The target is a DUF4160 domain-containing protein from Cytophagaceae.

Target sequence: MPKLLIYRAVWIFTIFGTDIFENRKHVHIGRKGTEQLCKVWLEPDVEMAKSGELSLSEQREVLQITVLYREELIQQWEQFLSGQKVEIIKIN

Starting nanobody, numbered sequentially along the chain: DVQLVESGGGLVQPGGSLRLSCAASGFTINSYVTGWFRQAPGKEREFIGAIGPGSDTAFYAISEKGRFTISRDNSKNTLYLQMNSLRPEDTAVYYCAKSGLKPGSSSPTEPYWGQGTLVTVSS

Predicted structure:
């Protein structure tokens, strides 16, 4: 399933196929080797859906990144829903 | 009102083929992502694959290994699942589904699931 965004080679944002049958756009965020550490809603607002094993500091960090790139992540969702190729956004 | 009605299930021998149909009403099938899931006895529901609006290309769960093909006939508002090289492990209730997400809309609709059609693969 497509990777959407890679933040400083640390955080990886991903959509999975089953996600398209939920009623809210969201992303799974993880690290290399562990891609589903948490789940974050994109709509109506950015909100932690499942914090998983992330520390509170890590939760704040991923939420801040998600808020910053919310519109780009939503555009990638729209590309995915339309069957288009989704380009990875790399933030260094 | 949205309705999804699966048909075409039944008993088939290992190695056989079966084509499932999902007749949609209450929405235009080409306007949403639609797809197939299955649930074997005692197991969680498993994603098979889906096809997006305006797309002729479906995407599939890796576990299907190219044995299943999803197609859509917009004139009949119907989704299909062609299953080949069937195995006993494919025995399950097969569900058609409509995504609650619509491209270009920030307001989600409700996802819908059909009632399912049983496929039994046995000698």
């Amino acid at each position: 399933m497509p990777k959407l965004l890679i933040y400083r080679a640390v955080w990886i944002f991903t959509i999975f196929g089953t996600d398209i049958f939920e009623n809210r756009k969201h992303v799974h965020i993880g690290r290399k080797g562990t891609e589903q550490l948490c789940k974050v809603w994109l709509e109506p607002d950015v909100e932690m859906a499942k914090s998983g094993e992330l520390s509170l500091s890590e939760q704040r960090e991923v939420l801040q990144i998600t808020v910053l790139y919310r519109e780009e992540l939503i555009q990638q969702w729209e590309q995915f829903l339309s069957g288009q190729k989704v380009e990875i956004i790399k933030i260094n | 009102d949205v309705q999804l009605v699966e048909s075409g299930g039944g008993l088939v021998q290992p190695g056989g083929s079966l084509r499932l149909s999902c007749a949609a009403s209450g929405f235009t099938i080409n306007s949403y992502v639609t797809g197939w899931f299955r649930q074997a006895p005692g197991k969680e529901r498993e994603f098979i694959g889906a096809i997006g609006p305006g797309s002729d290309t479906a995407f599939y769960a890796i576990s299907e290994k190219g044995r299943f093909t999803i197609s859509r006939d917009n004139s009949k508002n119907t989704l299909y699942l062609q299953m080949n090289s069937l195995r006993p492990e494919d025995t399950a209730v097969y569900y058609c589904a409509k995504s609650g997400l619509k491209p270009g809309s920030s307001s989600p609709t409700e996802p819908y699931w059909g009632q399912g059609t049983l496929v039994t693969v046995s000698s």

All structures and binding effects described here are computed predictions, and none has been measured.

The first mutant, F59→L, alters a CDR2 residue of the binder whose ring rests against M1, I20 and F80 of the target. Predicted affinity is essentially unchanged, and the starting design remains the parent sequence. The leucine cannot be placed with confidence, but the result suggests that a smaller hydrophobic side chain can stand in for the ring.

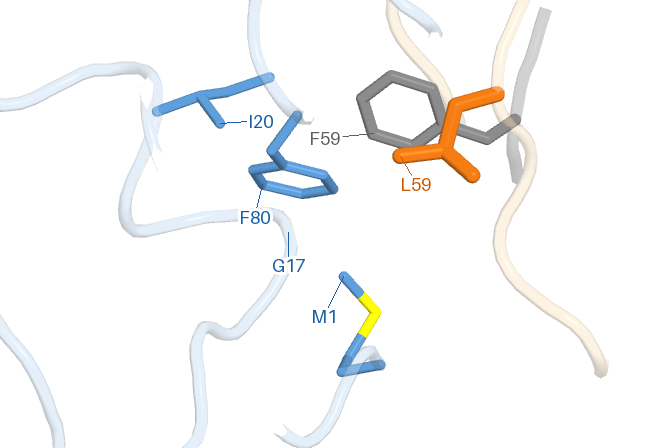
F59→L, with the old side chain in gray, the new one in orange and target residues M1, G17, I20 and F80 in blue. Each close-up shows one of several predicted models, with close polar atoms joined by dashes; the description keeps to bonds found in a majority of the models.

In CDR3, S99→D replaces a serine that hydrogen-bonds to the backbone of target I20 and lies against target F21. The mutant is predicted to bind more weakly and is set aside. No reliable geometry emerges for the aspartate, though a negative charge would probably be costly to bury beside these hydrophobic residues.

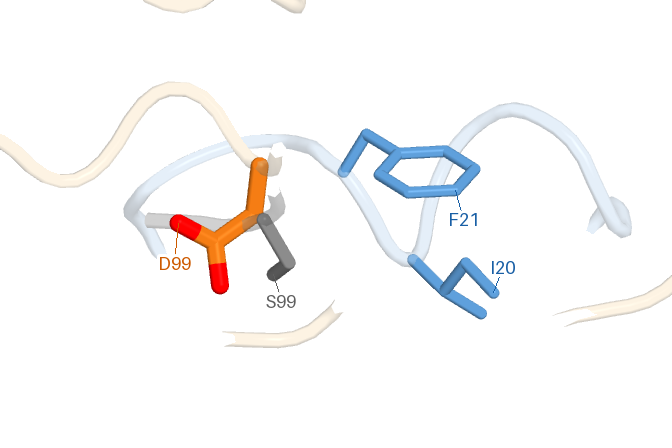
S99→D beside target residues I20 and F21.

P53→A removes a CDR2 proline that only grazes L81 and S82 of the target. This mutant comes out ahead in the prediction and becomes the parent sequence. A53 forms a backbone-to-backbone hydrogen bond with target L81, while binder L101 loses contact with target K25. Proline has no amide hydrogen to donate, so its removal plausibly frees the loop to pair with the end of the target helix.

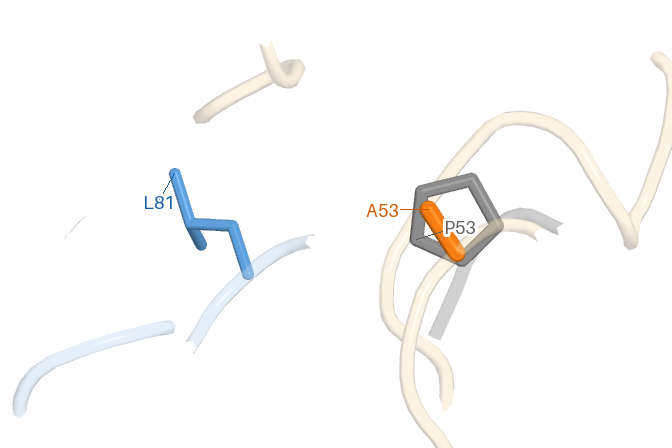
P53→A beside target residue L81.

P111→R exchanges a CDR3 proline that sits against target F21 for a long, positively charged residue. Predicted affinity falls, and the proline stays. The arginine's position is uncertain; in this parent sequence, it may offer too little to repay the loss of the proline's rigidity and nonpolar contact.

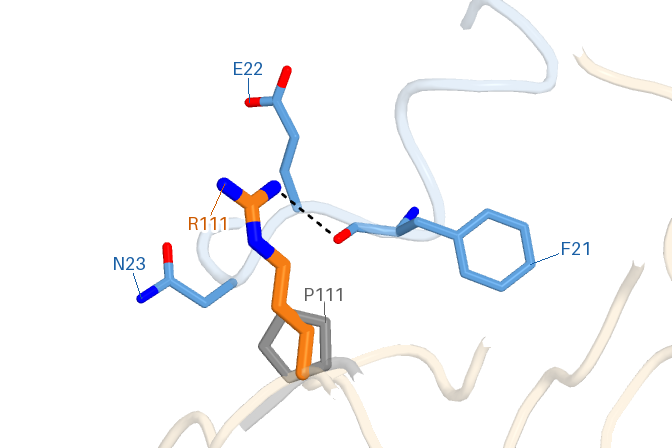
P111→R with target residues F21, E22 and N23.

G100→H adds a side chain where CDR3 makes only marginal contact with target I20. The mutant comes out far behind in the prediction and is discarded. The histidine has no dependable placement. The loop may lack room for a ring here, or it may need a backbone conformation that glycine adopts most easily.

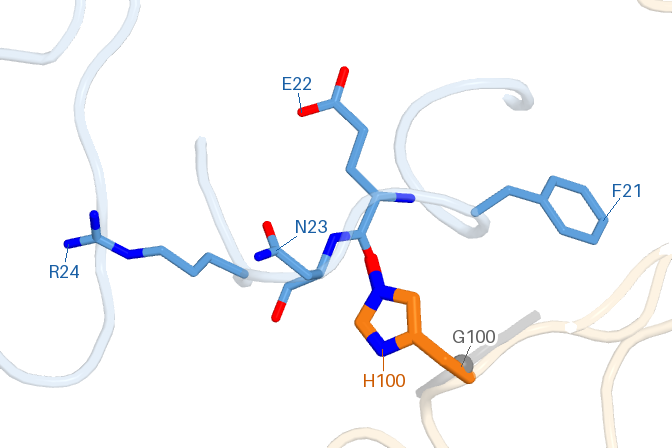
G100→H with target residues F21 to R24.

L101→V shortens a CDR3 side chain that contacts N23, W77 and L81 of the target. Binding is predicted to be weaker, so leucine is retained. Although the new contacts are unresolved, valine is probably too short to bridge the target loop bearing N23 and the helix bearing W77 and L81.

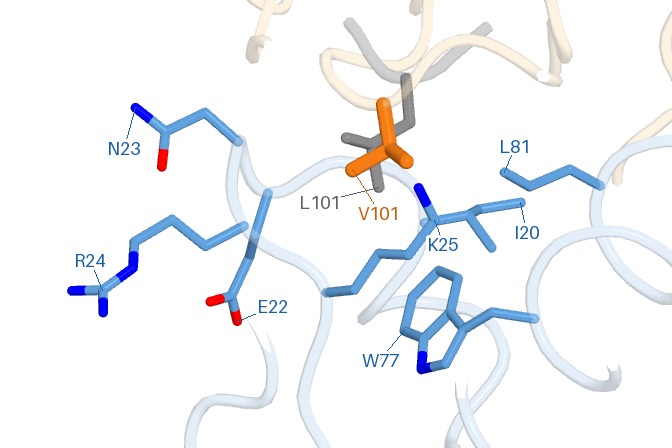
L101→V among target residues including N23, K25, W77 and L81.

Further along CDR3, G104→L changes a glycine whose backbone hydrogen-bonds to target E78. The mutant comes out behind in the prediction and is not kept. Leucine makes the same hydrogen bond, so the contacts do not explain the loss.

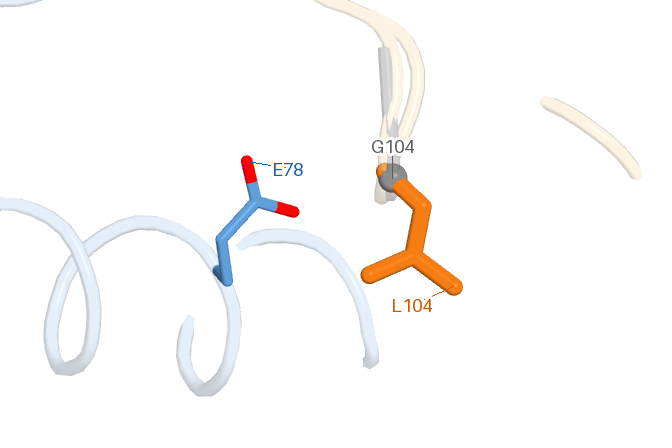
G104→L beside target residue E78.

P103→N puts a polar amide in place of a CDR3 proline that leans on target L81. Predicted affinity falls sharply, and the parent sequence stands. The asparagine cannot be located reliably. A polar group is likely a poor partner for the target's leucine, and the loop may also lose some rigidity.

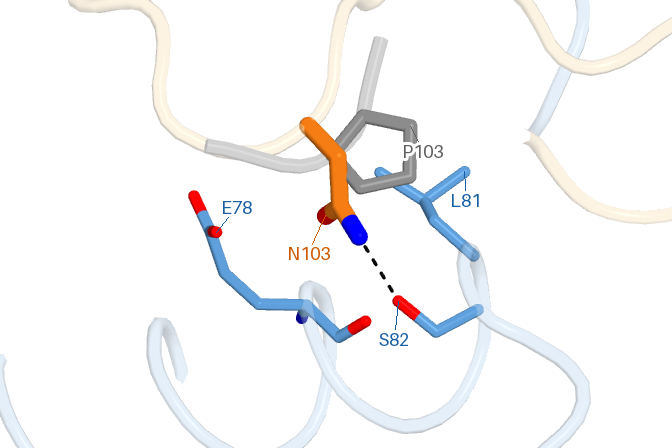
P103→N with target residues E78, L81 and S82.

K102→V replaces the neighbouring lysine, which scarcely reaches target L81. The prediction puts this mutant about level with the parent sequence, and it is not adopted. Valine only brushes target E78 and L81, while binder L101 gains a contact with target I20. The side chain at binder position 102 appears to contribute little to the interface.

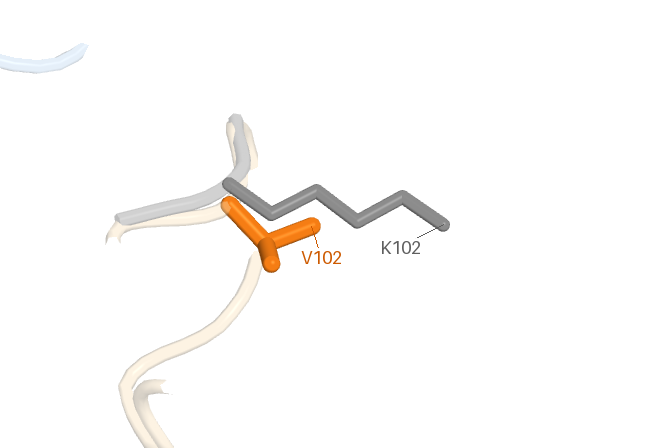
K102→V, with no target residue near enough to be drawn.

A50→M + S55→Q + L101→Q changes CDR2 and CDR3 together. In the parent sequence, A50 lies against target F21, S55 skims target S82 and G83, and L101 contacts target N23, W77 and L81. The mutant is predicted to bind far more weakly, and all three mutations are dropped. None of the new residues is confidently positioned. Methionine may crowd target F21 and glutamine may be too polar for target W77 and L81, but the effects cannot be separated.

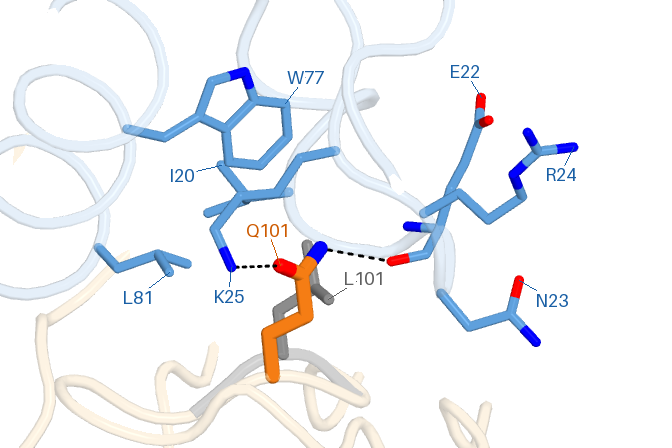
L101→Q from the triple mutant, among target residues including N23, W77 and L81.

G52→F introduces a ring at a CDR2 glycine that lightly touches target L81, S82 and G83. Predicted affinity hardly moves, leaving the parent sequence as it is. The phenylalanine meets target F80 and G83, but binder A53 loses its hydrogen bond to target L81 and binder P108 parts from target N23. The gains and losses may simply cancel.

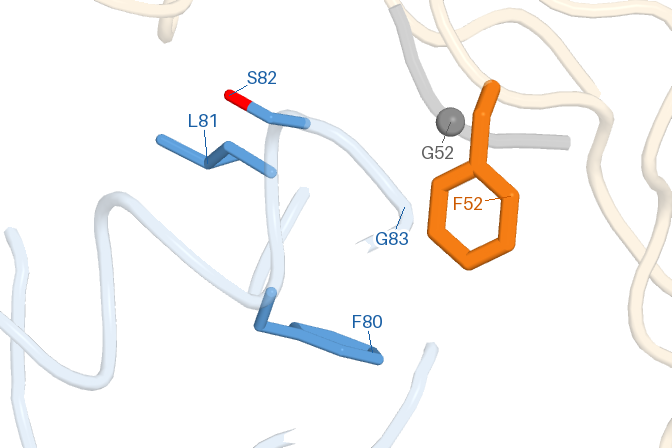
G52→F with target residues F80 to G83.

F59→R places a charge where the binder's ring contacts target M1, I20 and F80. This mutant comes out behind in the prediction and is not carried forward. The arginine's contacts are uncertain. Since leucine is tolerated here, this nonpolar patch seems to need hydrophobic character more than an aromatic ring.

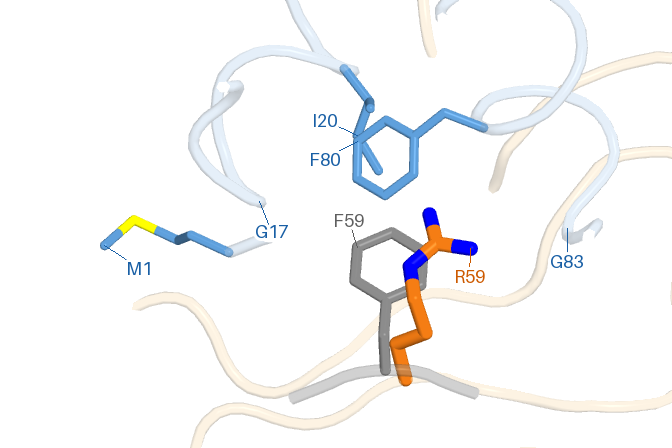
F59→R with target residues M1, G17, I20, F80 and G83.

A53→Y + S99→H + P103→L enlarges three binder residues. A53 pairs with the backbone of target L81, S99 bonds to the backbone of target I20 and touches target F21, and P103 rests on target L81. Predicted affinity falls steeply, and the parent sequence is unchanged. No trustworthy arrangement is found for the new residues. Histidine may be too bulky beside target F21, although no single mutation can be blamed.

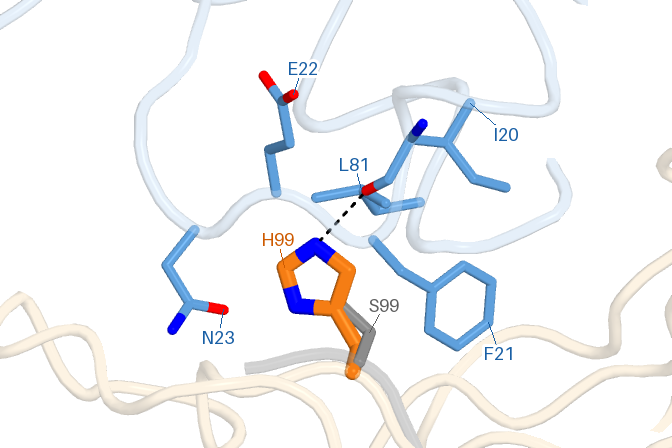
S99→H from the triple mutant, with target residues I20 to N23 and L81.

G52→M offers a flexible side chain in place of the glycine that grazes target L81, S82 and G83. The mutant is predicted to bind more tightly and becomes the parent sequence. Methionine settles against target L81 and G83, and binder T57 now touches G83 and hydrogen-bonds to its backbone, although binder F59 loses target I20 and F80. Unlike phenylalanine, methionine seems able to fill this space while preserving the hydrogen bond of binder A53.

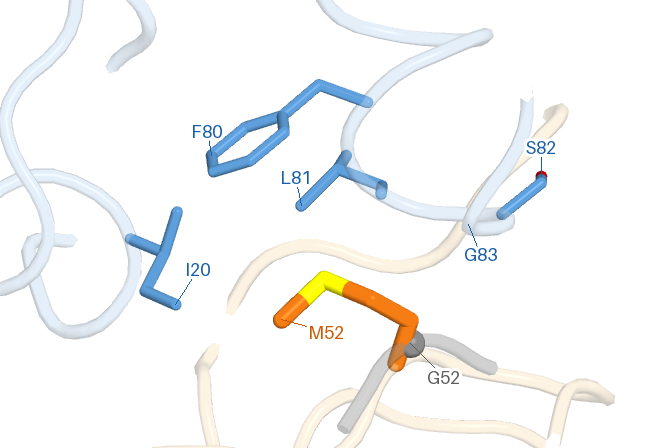
G52→M with target residues I20 and F80 to G83.

A50→F enlarges the CDR2 alanine that lies against target F21. It comes out far behind in the prediction, and alanine is kept. The new ring cannot be placed reliably. The target's F21 probably occupies the space that a small residue leaves open, which would also fit the result for the triple mutant containing A50→M.

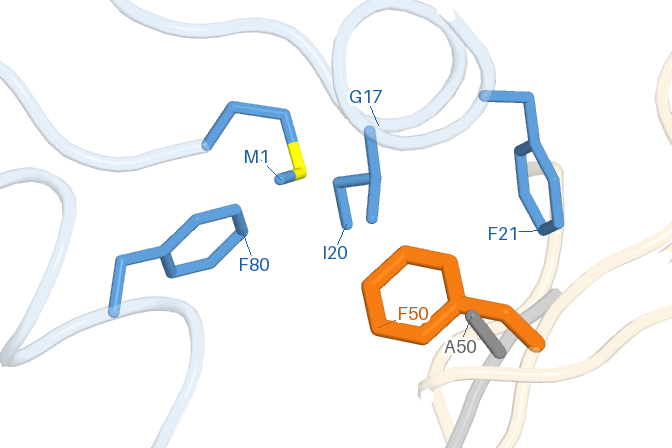
A50→F with target residues M1, G17, I20, F21 and F80.

In CDR1, G35→W substitutes the largest side chain for a glycine in faint contact with target F21. Binding is predicted to be much weaker, and the mutation is discarded. There is no confident model of the tryptophan at the interface, but it plausibly obstructs the same hollow that receives target F21.

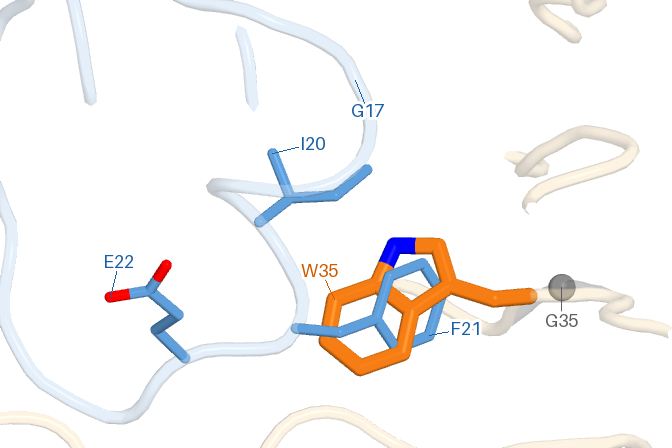
G35→W laid onto the pose of the parent sequence, with target residues G17, I20, F21 and E22.

A53→I + L101→Y + P103→L alters three binder residues that all meet target L81: A53 through a backbone hydrogen bond, and the other two through packing, with L101 also reaching target N23 and W77. Predicted affinity rises, and all three mutations enter the parent sequence. I53 keeps the hydrogen bond and adds packing against target L81. Y101 spreads over target I20, E22 to K25, W77 and L81, hydrogen-bonding to the backbone of R24 and K25, while L103 covers target E78, L81 and S82. Elsewhere, binder F59 and W113 gain contacts with target F80 and F21, respectively, and the backbone of binder S105 bonds to target K25.

Tyrosine, with its broad ring and polar tip, may suit a site that combines hydrophobic side chains with accessible backbone, but the gain belongs to the three mutations jointly. P103→L also occurs in the earlier mutant with A53→Y + S99→H, which suggests that the loss there depends on those partners.

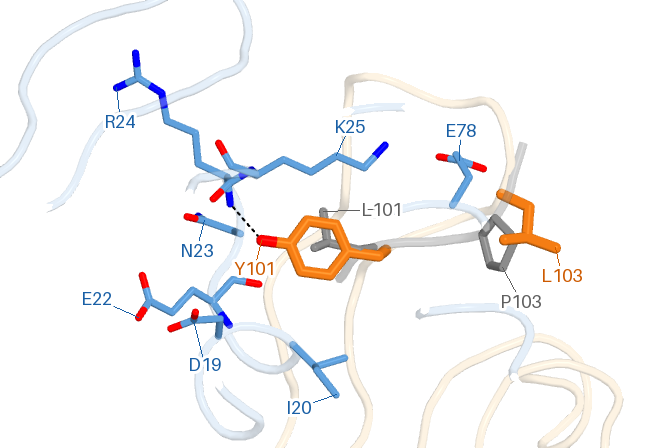
L101→Y + P103→L from the triple mutant, with target residues including I20, N23, R24, K25 and E78.

P111→R is made again on this parent sequence, where the proline still lies against target F21. The mutant comes out ahead in the prediction and is adopted. Arginine hydrogen-bonds to the backbone of target F21 and lies along target N23. The backbone of binder G100 now bonds to target N23, and target I20 gains a contact from binder F47 and a backbone hydrogen bond from binder Y101. In exchange, binder V33, A50 and F59 lose contact with target L81, F21 and F80, respectively. Because the same mutation lowers predicted affinity in the earlier background, the intervening changes at binder positions 52, 53, 101 and 103 probably seat the loops so that arginine can be useful.

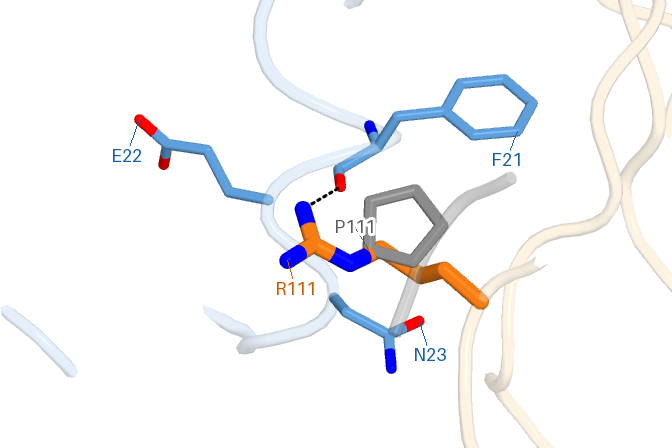
P111→R in this background, with target residues F21, E22 and N23.

This last mutant is the best design overall, differing from the start by G52→M + P53→I + L101→Y + P103→L + P111→R. It is predicted to bind far more tightly than the starting nanobody, and its interface is modelled with moderate confidence.

Final sequence: DVQLVESGGGLVQPGGSLRLSCAASGFTINSYVTGWFRQAPGKEREFIGAIMIGSDTAFYAISEKGRFTISRDNSKNTLYLQMNSLRPEDTAVYYCAKSGYKLGSSSPTERYWGQGTLVTVSS

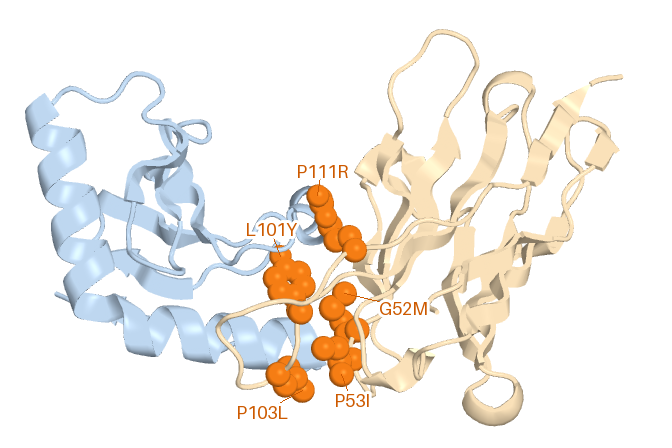
The final complex, with the target in pale blue, the binder in pale orange and the side chains that differ from the start as orange spheres.

The predictions favor a binder that engages two helical patches of the target, around I20 and F21 and from W77 to S82, together with the target loop from N23 to K25. Target F21 is received by binder V33, F37, F47, A97 and S99, and it appears to need room: small residues are favored at binder positions 35, 50, 99 and 100. Around target L81, the preference is for larger hydrophobic side chains, namely a flexible methionine at binder position 52 and the combination of I53, Y101 and L103, with position 53 free to donate a backbone hydrogen bond. The target loop is held by packing and hydrogen bonds from Y101, by the CDR3 backbone and by contact with R111, an arginine favored only once the other changes are present.

The predictions disfavor bulk near target F21, charge at binder positions 59 and 99, a shortened side chain at 101, a polar one at 103 and leucine in place of G104. They also favor added packing that leaves existing backbone hydrogen bonds intact.